The starting design was a 66-residue helical minibinder that lay with its first helix against a largely helical face of its target, an RloB domain-containing protein from Pleomorphochaeta sp. Every structure and binding outcome here came from computational prediction, and none was measured in an experiment.

The target's sequence: MKTRKRKNQAPRKTMLIVGANEKEALFFSQVRKDARYSNLSVEWAGGESNLEKLISIASRKRSSGKFNEVWLVFSFVDLGVDVETVKELIPIATKKKVNLCWSNPGINLWYLFHFRGANGLITDSDSIDNAIKKEIPDYKNTAKYLRTEGLDFYQRICVKDNDANRNARAYNEAVENVLGLPAINYIELHLAIIENCGAANFTQNQRTIGM

The starting binder's sequence: MTRRELIRAYRALEYEYRSVARFFWYLFEKLRERGADSEAVRALSRKRERTMRRFERRLARIKARI

In silico complex, binder last:
Amino acid sequence: MKTRKRKNQAPRKTMLIVGANEKEALFFSQVRKDARYSNLSVEWAGGESNLEKLISIASRKRSSGKFNEVWLVFSFVDLGVDVETVKELIPIATKKKVNLCWSNPGINLWYLFHFRGANGLITDSDSIDNAIKKEIPDYKNTAKYLRTEGLDFYQRICVKDNDANRNARAYNEAVENVLGLPAINYIELHLAIIENCGAANFTQNQRTIGM
Amino acid sequence: MTRRELIRAYRALEYEYRSVARFFWYLFEKLRERGADSEAVRALSRKRERTMRRFERRLARIKARI
């Protein structure tokens, strides 16, 4: 077995995303695959629905796989959690070095914000899906969709990520006083992804846009 | 160019289009973190608009030949 001698190289940053629901993991797997982020791994937690146990699962996967950071992606509606539960678990997740990425009610809110904002509190997940279908008629909020007709779902929406950020920030500002937390913090995860995994493209990107 | 070559060129340009879109997203977030003034944000917004429109026209031209 040969060991390569190392000198003065910055450590390679590695990142893990654990999806509580399979459809969340499949979406971020599409992000990884499309952008060819070799430093990013994406896993499904395997069906656990208790948030504290999910935090422990993510923590153990980070340690055993020697990842620099881990993000647990979950939705309020899929886990049946409320704001008070999430607020209590934030310090526990921090102590275990697990970053939380949530959506309230669910990941379809992130998808919706690619196409439009919201004028008031959204509580009906089916109305979100119906609005998305106006833009993407084949859309379904399922893991099966993302494995079949929606294999390119991320590719179809990603050029609108800037719109999604704007709409998500505006919505959070409008509802945070009522809910007690931001409804969605996907912006932070997407920023972490590009900072940890996207730097290889920055030089070419700068040339392409004339910077 | 063959049909296969046009499809390959379309997919390569499409990949570049998405990569640039993600880069603009990153640049806007960096401006926001720095508290950049509204003129810097508007200038980047205009640059994004011109760049993305140029990509979209190039993609449309290739697709029309397929």
């Amino acid at each position: 077995m040969k060991t390569r001698k190392r000198k003065n190289q910055a450590p390679r940053k590695t990142m893990l995303i654990v999806g509580a629901n399979e459809k969340e993991a499949l979406f971020f797997s599409q992000v990884r695959k499309d952008a060819r982020y070799s430093n990013l791994s994406v896993e499904w937690a395997g069906g656990e629905s208790n948030l504290e146990k999910l935090i422990s699962i993510a923590s153990r996967k980070r340690s055993s796989g020697k990842f620099n950071e881990v993000w647990l992606v979950f939705s309020f509606v899929d886990l049946g959690v409320d704001v008070e539960t999430v607020k209590e678990l934030i310090p526990i997740a921090t102590k275990k070095k697990v970053n939380l990425c949530w959506s309230n009610p669910g990941i379809n809110l992130w998808y919706l914000f690619h196409f439009r904002g919201a004028n008031g509190l959204i509580t009906d997940s089916d109305s979100i899906d119906n609005a998305i279908k106006k833009e993407i008629p084949d859309y379904k909020n399922t893991a099966k969709y993302l494995r079949t007709e929606g294999l390119d779902f991320y590719q179809r929406i990603c050029v609108k990520d800037n719109d999604a950020n704007r709409n998500a920030r505006a919505y959070n500002e409008a509802v945070e006083n009522v809910l007690g937390l931001p409804a969605i913090n996907y912006i932070e995860l997407h920023l972490a992804i590009i900072e940890n995994c996207g730097a290889a493209n920055f030089t070419q990107n700068q040339r392409t846009i004339g910077m | 160019m063959t049909r296969r070559e046009l499809i390959r060129a379309y997919r390569a340009l499409e990949y570049e289009y998405r990569s640039v879109a993600r880069f603009f997203w990153y640049l806007f977030e960096k401006l926001r973190e720095r508290g950049a003034d509204s003129e810097a944000v508007r200038a980047l917004s205009r640059k994004r608009e011109r760049t993305m429109r140029r990509f979209e026209r190039r993609l449309a031209r290739i697709k029309a030949r397929i």

In the middle of that first helix, the binder's Phe23, Trp25 and Tyr26 met hydrophobic target residues including Leu191, Ile194, Phe202 and Ile209. Around them, the binder's Arg18 and Arg22 paired with the target's Asp34, while its Glu29 and Lys30 paired with the target's Arg169 and Glu195. The second helix reached the target through Lys47 and Phe55.

Each variant was built on the best design so far, the incumbent, and compared with it. Throughout, edited residues belong to the binder, and the partners they touch belong to the target.

The first variant changed Glu16 to Ser and Arg22 to Tyr. Glu16 had hydrogen-bonded to Thr208, while Arg22 had formed a salt bridge with Asp34, touched Ala35 and hydrogen-bonded to Tyr154. The predicted change in binding was a large decrease. The variant could not be placed reliably on the target, so its contacts were unknown. Serine is short and tyrosine uncharged, so plausibly neither could replace the lost polar links.

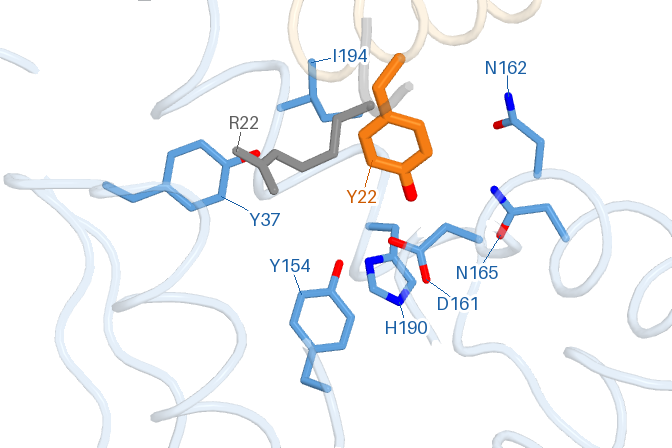
Arg22 to Tyr near the target's Tyr37, Tyr154 and Asp161, with the old side chain in gray, the new one in orange and target residues in blue. Dashes in these pictures mark polar contacts in a single prediction; the text counts only contacts that most of the models share.

The next variant took Arg22 to Ile and Lys30 to Glu, at the positions salt-bridged to Asp34 and Glu195. This yielded a binder predicted to grip far less firmly than the incumbent. Ile22 found Ile194, but Glu30 had no stable partner. A hydrophobic contact apparently could not make up for both salt bridges, and a glutamate would also tend to repel Glu195.

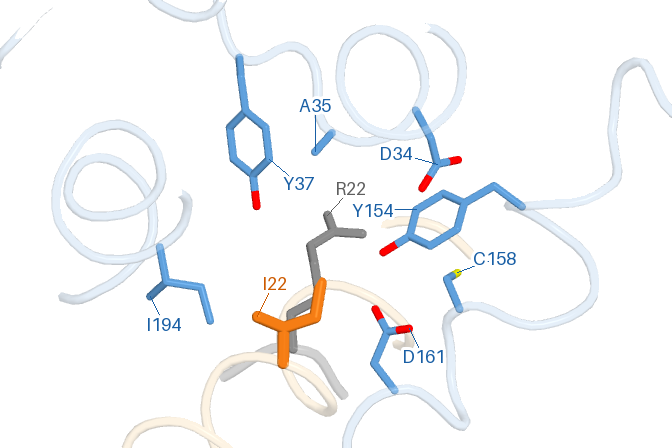
Arg22 to Ile, with the target's Asp34, Ala35, Tyr154 and Ile194.

Then came Ser19 to Ala and Glu29 to Tyr. Ser19 had hydrogen-bonded to Asn205, and Glu29 had held Asn165 by a hydrogen bond and Arg169 by a salt bridge. Together the edits weakened predicted binding. Ala19 lost touch with the target, and Tyr29 lay against Ile187 and Leu191. Trading polar bonds for nonpolar contact seemed a poor exchange here.

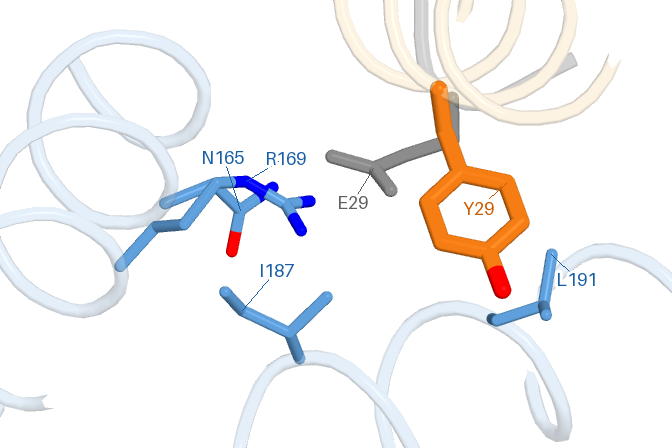
Glu29 to Tyr among the target's Asn165, Arg169, Ile187 and Leu191.

Tyr26 to Val was paired with Arg32 to Trp. Tyr26 had spanned Leu191, Ile194, Glu195 and Phe202, and Arg32 had rested against the like-charged Arg169. On evaluation, this variant was predicted to bind much more weakly than the incumbent. Trp32 stayed against Arg169, but Val26 reached only Ile194, and the binder's Trp25 lost its hold on Asn165 and Leu191. Valine was probably too small to cover the patch that the ring had covered.

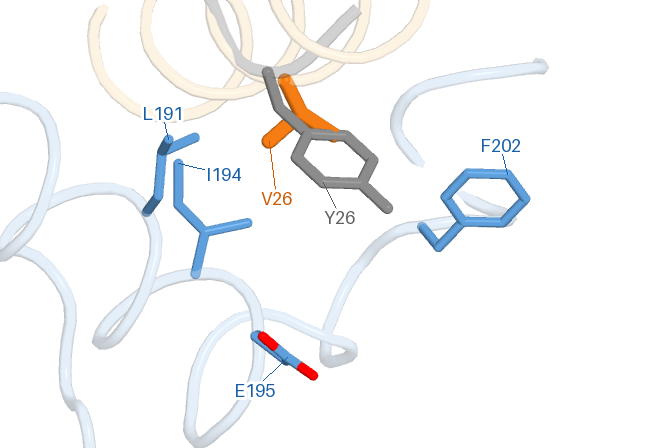
Tyr26 to Val, with the target's Leu191, Ile194, Glu195 and Phe202.

Another variant combined Tyr15 to Leu with Glu16 to Lys. Tyr15 had only grazed Asp34, Ala35 and Asn201, and Glu16 had its hydrogen bond to Thr208. Predicted affinity fell far below the incumbent's. Leu15 brushed Asp34, and Lys16 made no lasting contact. The lost hydrogen bond may have contributed, but such small contact changes did not explain so large a fall.

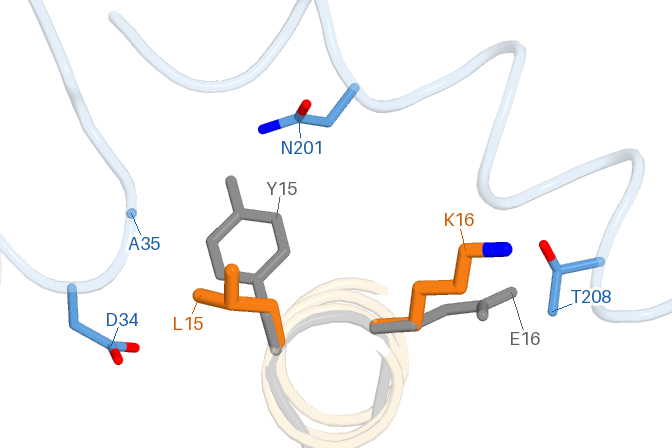
Tyr15 to Leu and Glu16 to Lys, with the target's Asp34, Ala35, Asn201 and Thr208.

Arg22 to Val and Tyr26 to Val came next, replacing both a partner of Asp34 and the ring lying across Leu191, Ile194 and Phe202. The computed effect on binding was a steep decrease, and no dependable bound arrangement emerged. Valine has neither arginine's charge nor tyrosine's reach, and its branching near the backbone suits a helix less well, so several costs may have added up.

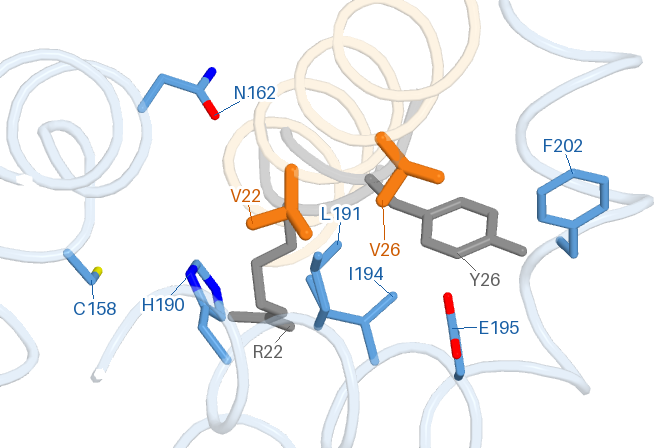
Arg22 to Val and Tyr26 to Val, near the target's Cys158, Leu191, Ile194 and Phe202.

Arg22 to Ile returned, now with Lys30 to His, again at the partners of Asp34 and Glu195. The resulting binder was expected to hold the target much less firmly. Ile22 again touched Ile194, His30 found no regular partner, and the binder's Val20 slipped off Ile209. Histidine is mostly neutral, so the result suggested that losing the salt bridges was costly even without a repelling charge at position 30.

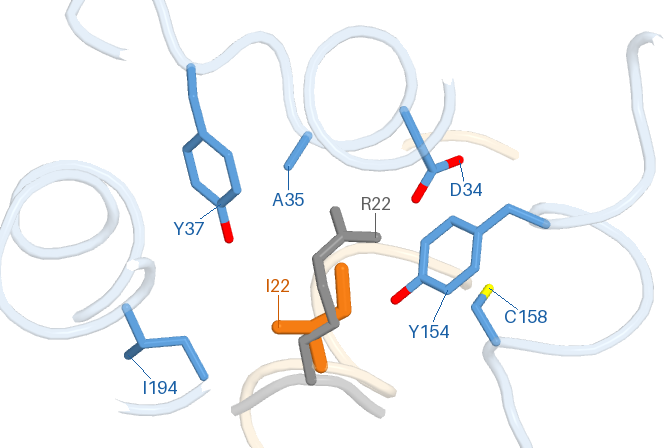
Arg22 to Ile, shown with the target's Asp34, Tyr37, Tyr154 and Ile194.

The following variant changed Arg18 to Met and Phe23 to Leu. Arg18 had bridged to Asp34 and lain along Gln155 and Cys158, while Phe23 had nestled among Phe202, Asn205, Gln206 and Ile209. These edits greatly weakened modelled binding and left the binder's position uncertain. Methionine keeps much of arginine's length without its charge, and leucine is hydrophobic without a broad ring, so either loss could have been responsible.

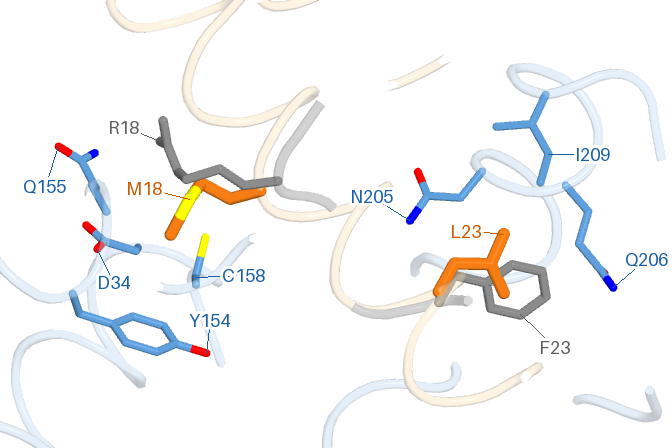
Arg18 to Met and Phe23 to Leu, with the target's Asp34, Gln155, Cys158, Asn205, Gln206 and Ile209.

On the second helix, Ser45 to Asp was combined with Met52 to Phe. Neither old residue had touched the target consistently. This variant was predicted to bind more strongly than the incumbent and took its place, carrying both edits forward. Asp45 remained without a partner, and Phe52 just brushed Val159. The ring may have extended the hydrophobic surface that the binder's Tyr17 and Ala21 offered to Val159, though so light a contact hardly explained the gain.

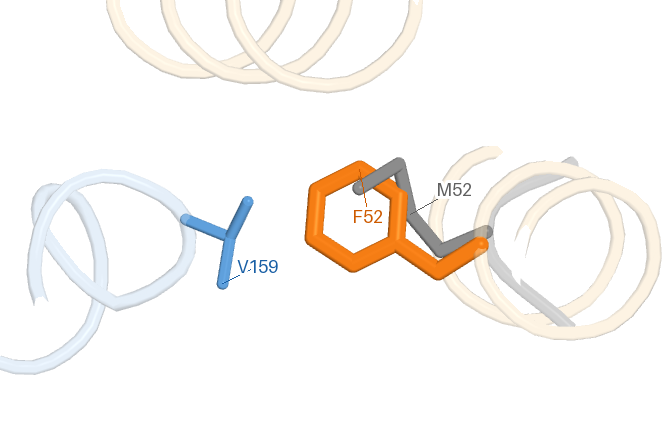
Met52 to Phe beside the target's Val159.

Next were Tyr15 to Val and Phe23 to Glu. In the new incumbent, Tyr15 leaned on Arg36, and Phe23 still sat among Phe202, Asn205, Gln206 and Ile209. Expected affinity was greatly diminished, and the variant had no trustworthy placement. A carboxylate between Phe202 and Ile209 would give up water with no opposite charge to compensate, which made it the likelier cause.

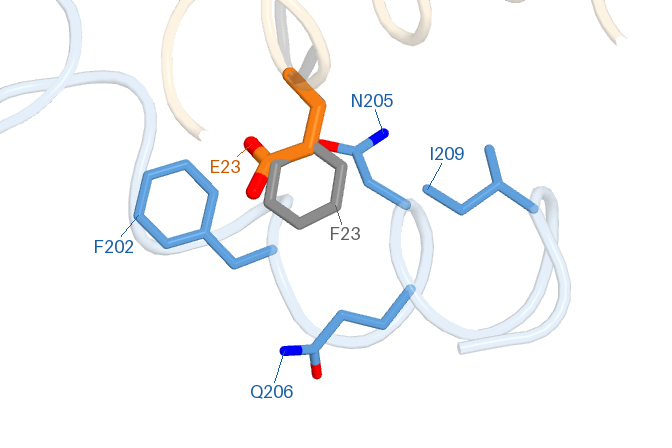
Phe23 to Glu, laid onto the earlier design's pose, with the target's Phe202, Asn205, Gln206 and Ile209.

One variant joined Arg22 to Glu, Glu29 to Met and Lys47 to Pro. Arg22 had held Asp34 and Tyr154, Glu29 had held Asn165 and Arg169, and Lys47 had hydrogen-bonded to the backbone of Ile209 and touched Met211. Predicted binding showed a large decrease, with no reliable model of the complex. Each edit had a plausible cost: an acid facing Asp34, no charge to meet Arg169, and a proline disrupting the second helix.

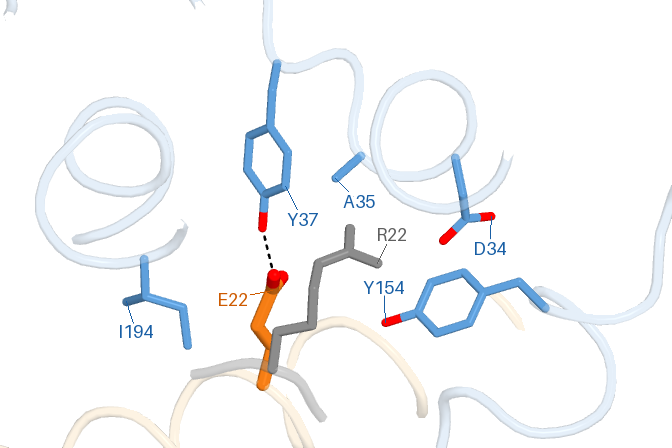
Arg22 to Glu, with the target's Asp34, Ala35, Tyr37 and Tyr154.

Leu27 to Val and Glu29 to Asp shortened the side chain resting on Met211 and the one bonded to Asn165 and Arg169. They gave a binder predicted to grip less firmly than the incumbent. Val27 only skimmed Met211. Asp29 kept the salt bridge and touched Leu191 but lost Asn165, while the binder's Tyr26 came off Leu191. Reach seemed to matter even when chemical character was preserved.

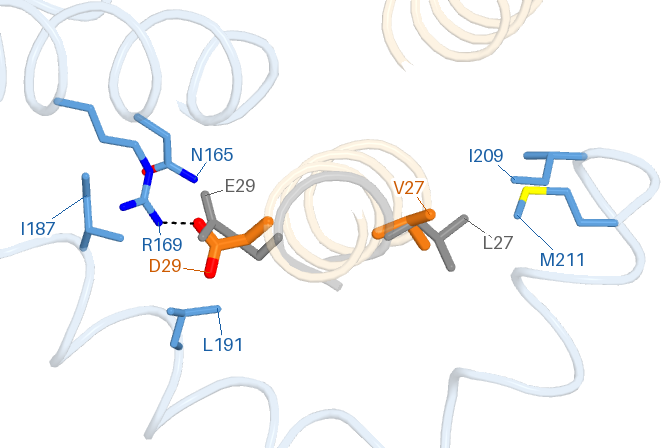
Leu27 to Val and Glu29 to Asp, with the target's Asn165, Arg169, Leu191 and Met211.

Then came Tyr15 to Phe, Tyr26 to Ile and Phe55 to Leu. The old rings had touched, respectively, Arg36, the patch of Leu191, Ile194 and Phe202, and Thr208. The combination sharply weakened computed binding. Phe15 kept Arg36, but Ile26 retained only Ile194 and Leu55 scarcely reached Thr208. The binder's Arg22 also lost Tyr154, and its Lys30 lost Glu195. As with valine, a smaller residue at position 26 may have unsettled its neighbours.

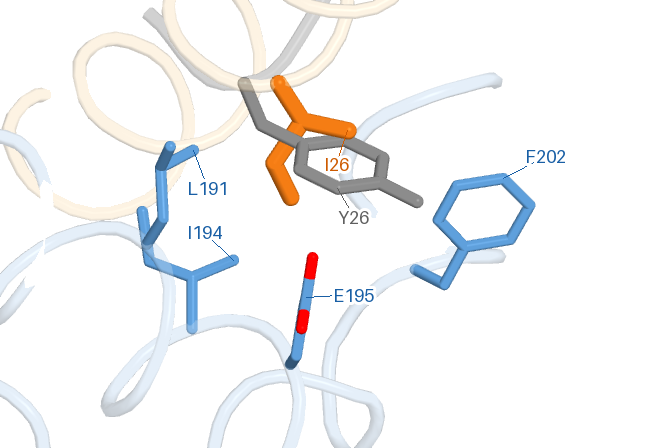
Tyr26 to Ile, facing the target's Leu191, Ile194, Glu195 and Phe202.

Trp25 to Met was tried with Arg32 to Trp. Trp25 had touched Asp161, Asn162, Asn165, Ile187, His190, Leu191 and Ile194, and Arg32 had still lain against Arg169. The variant was predicted to bind more strongly and became the incumbent, with both edits kept. Met25 preserved those contacts except Ile187 and Leu191, the binder's Glu29 gained Ile187, and Trp32 rested on Arg169. Flexible methionine may have fitted more easily, while tryptophan replaced charge repulsion with a ring that can interact favorably with arginine. Neither edit was isolated, but Trp32's presence here pointed toward Val26 as the trouble in their earlier pairing.

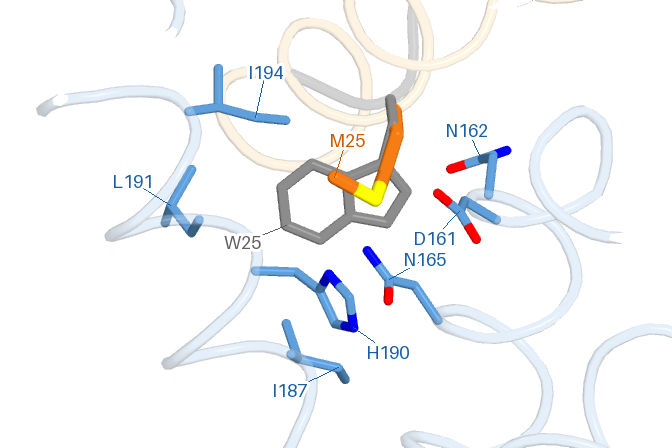
Trp25 to Met among the target's Asp161, Asn162, Asn165, His190 and Ile194.

The next edits were Glu33 to Arg, Asp37 to Pro and Ser38 to Asp. Glu33 had lightly touched Leu191, while the other residues, in the loop and at the start of the second helix, had no regular target partners. Predicted affinity improved over the incumbent, and all three edits were carried forward. Arg33 formed a salt bridge with Glu188, the binder's Lys47 gained a hydrogen bond to the backbone of Gly210, and its Met25 exchanged Ile194 for Ile187. A positive charge likely suited this acidic edge. Pro37 and Asp38 stayed clear of the target but may have steadied the turn.

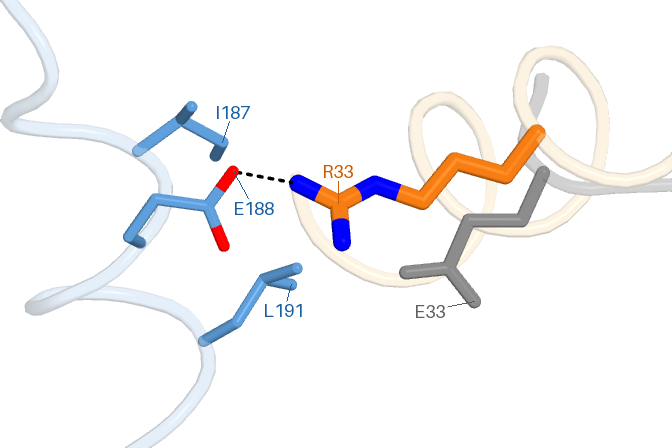
Glu33 to Arg, with the target's Ile187, Glu188 and Leu191.

Phe28 to Leu and Trp32 to Tyr altered the residues resting on Asn162 and Arg169. Predicted binding showed essentially no change, and the incumbent stayed. Tyr32 kept Arg169, while Leu28 only grazed Asn162. The binder's Asp45 gained a salt bridge to Arg166, but its Met25 lost Asn165 and His190, and its Lys47 lost Gly210. Gains and losses may have balanced, and either aromatic ring seemed acceptable beside Arg169.

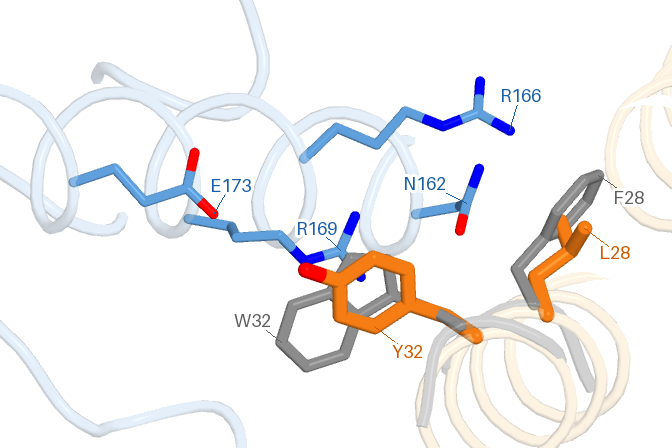
Phe28 to Leu and Trp32 to Tyr, with the target's Asn162, Arg166 and Arg169.

Met25 to His was combined with Glu29 to Tyr. Met25 had touched Asp161, Asn162, Asn165, Ile187 and His190, while Glu29 had bonded to Asn165 and Arg169 and lain against Ile187 and Leu191. This produced a binder expected to grip far less firmly. His25 kept only Asp161 and His190, Tyr29 kept only Leu191, and the binder's Lys30 lost Glu195. Tyrosine again forfeited the polar bonds, and compact, polar histidine probably filled its site less well than methionine or tryptophan.

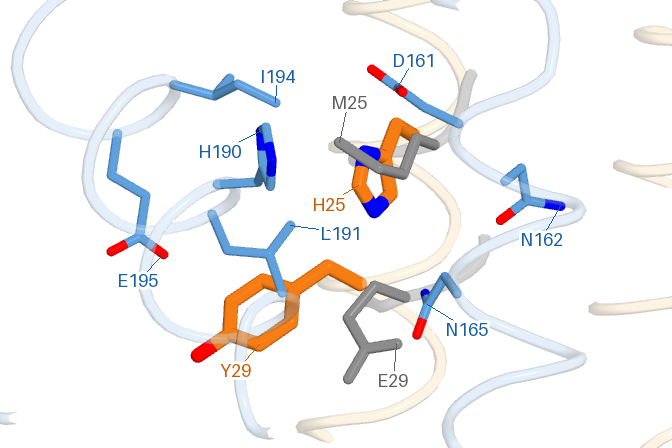
Met25 to His and Glu29 to Tyr, with the target's Asp161, Asn165, His190 and Leu191.

Another variant brought together Tyr15 to Phe, Phe23 to Asn and Arg33 to Pro. Tyr15 had touched Ala35 and Arg36, Phe23 had sat among Phe202, Asn205, Gln206 and Ile209, and Arg33 had paired with Glu188. The edits greatly weakened predicted binding. Phe15 kept only Arg36, Asn23 lost Gln206 and Ile209, and Pro33 had no partner. Asparagine probably left the hydrophobic site underfilled, while proline removed a salt bridge and may have distorted the helix end.

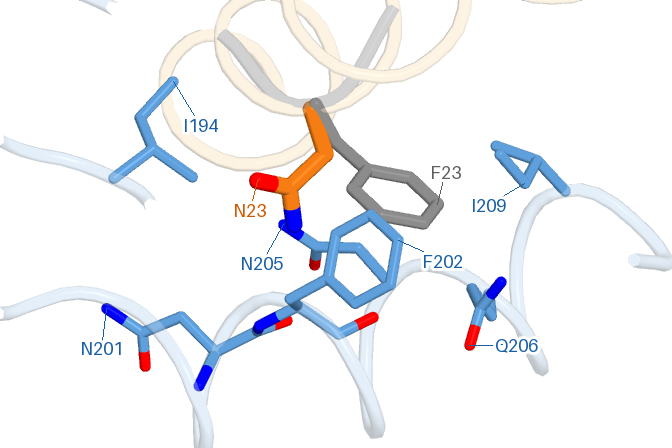
Phe23 to Asn, with the target's Phe202, Asn205, Gln206 and Ile209.

The best design overall was therefore the incumbent carrying Trp25 to Met, Arg32 to Trp, Glu33 to Arg, Asp37 to Pro, Ser38 to Asp, Ser45 to Asp and Met52 to Phe. It was predicted to bind far better than the starting design, and its interface was modelled with confidence.

Its sequence: MTRRELIRAYRALEYEYRSVARFFMYLFEKLWRRGAPDEAVRALDRKRERTFRRFERRLARIKARI

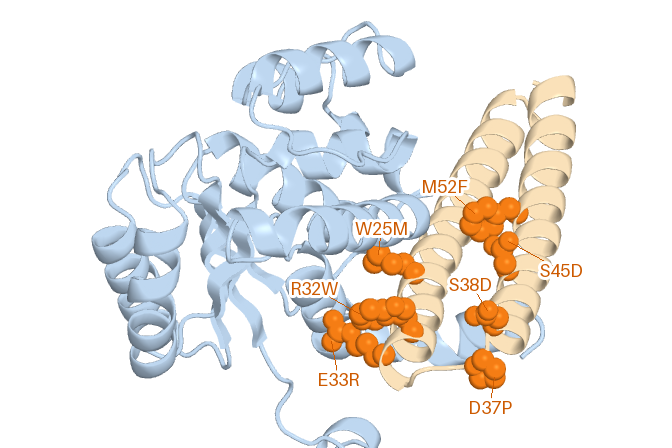
The whole final complex, with the target in pale blue, the binder in pale orange and the side chains that differ from the start as orange spheres.

Because edits always came in groups, the lessons for single positions remained inferences. The predictions favored a first helix with large aromatics at binder positions 23 and 26, covering the target's Phe202, Ile209, Leu191 and Ile194, and a sizeable nonpolar residue, such as methionine, at 25. Around that core they favored matched charges: arginines at 18 and 22 for the target's Asp34, lysine at 30 for Glu195, arginine at 33 for Glu188, and glutamate at 29, long enough to reach both Asn165 and Arg169.

They also favored an aromatic at binder position 32 against the target's Arg169 and, more tentatively, phenylalanine at 52 near Val159, with the binder's Tyr15, Glu16 and Lys47 left in place. What they argued against was shrinking the rings at 23 and 26, putting polar residues at 23 or 25, shortening the side chains at 27 and 29, placing proline within the contacting helices, and giving up salt bridges for a little more hydrophobic contact.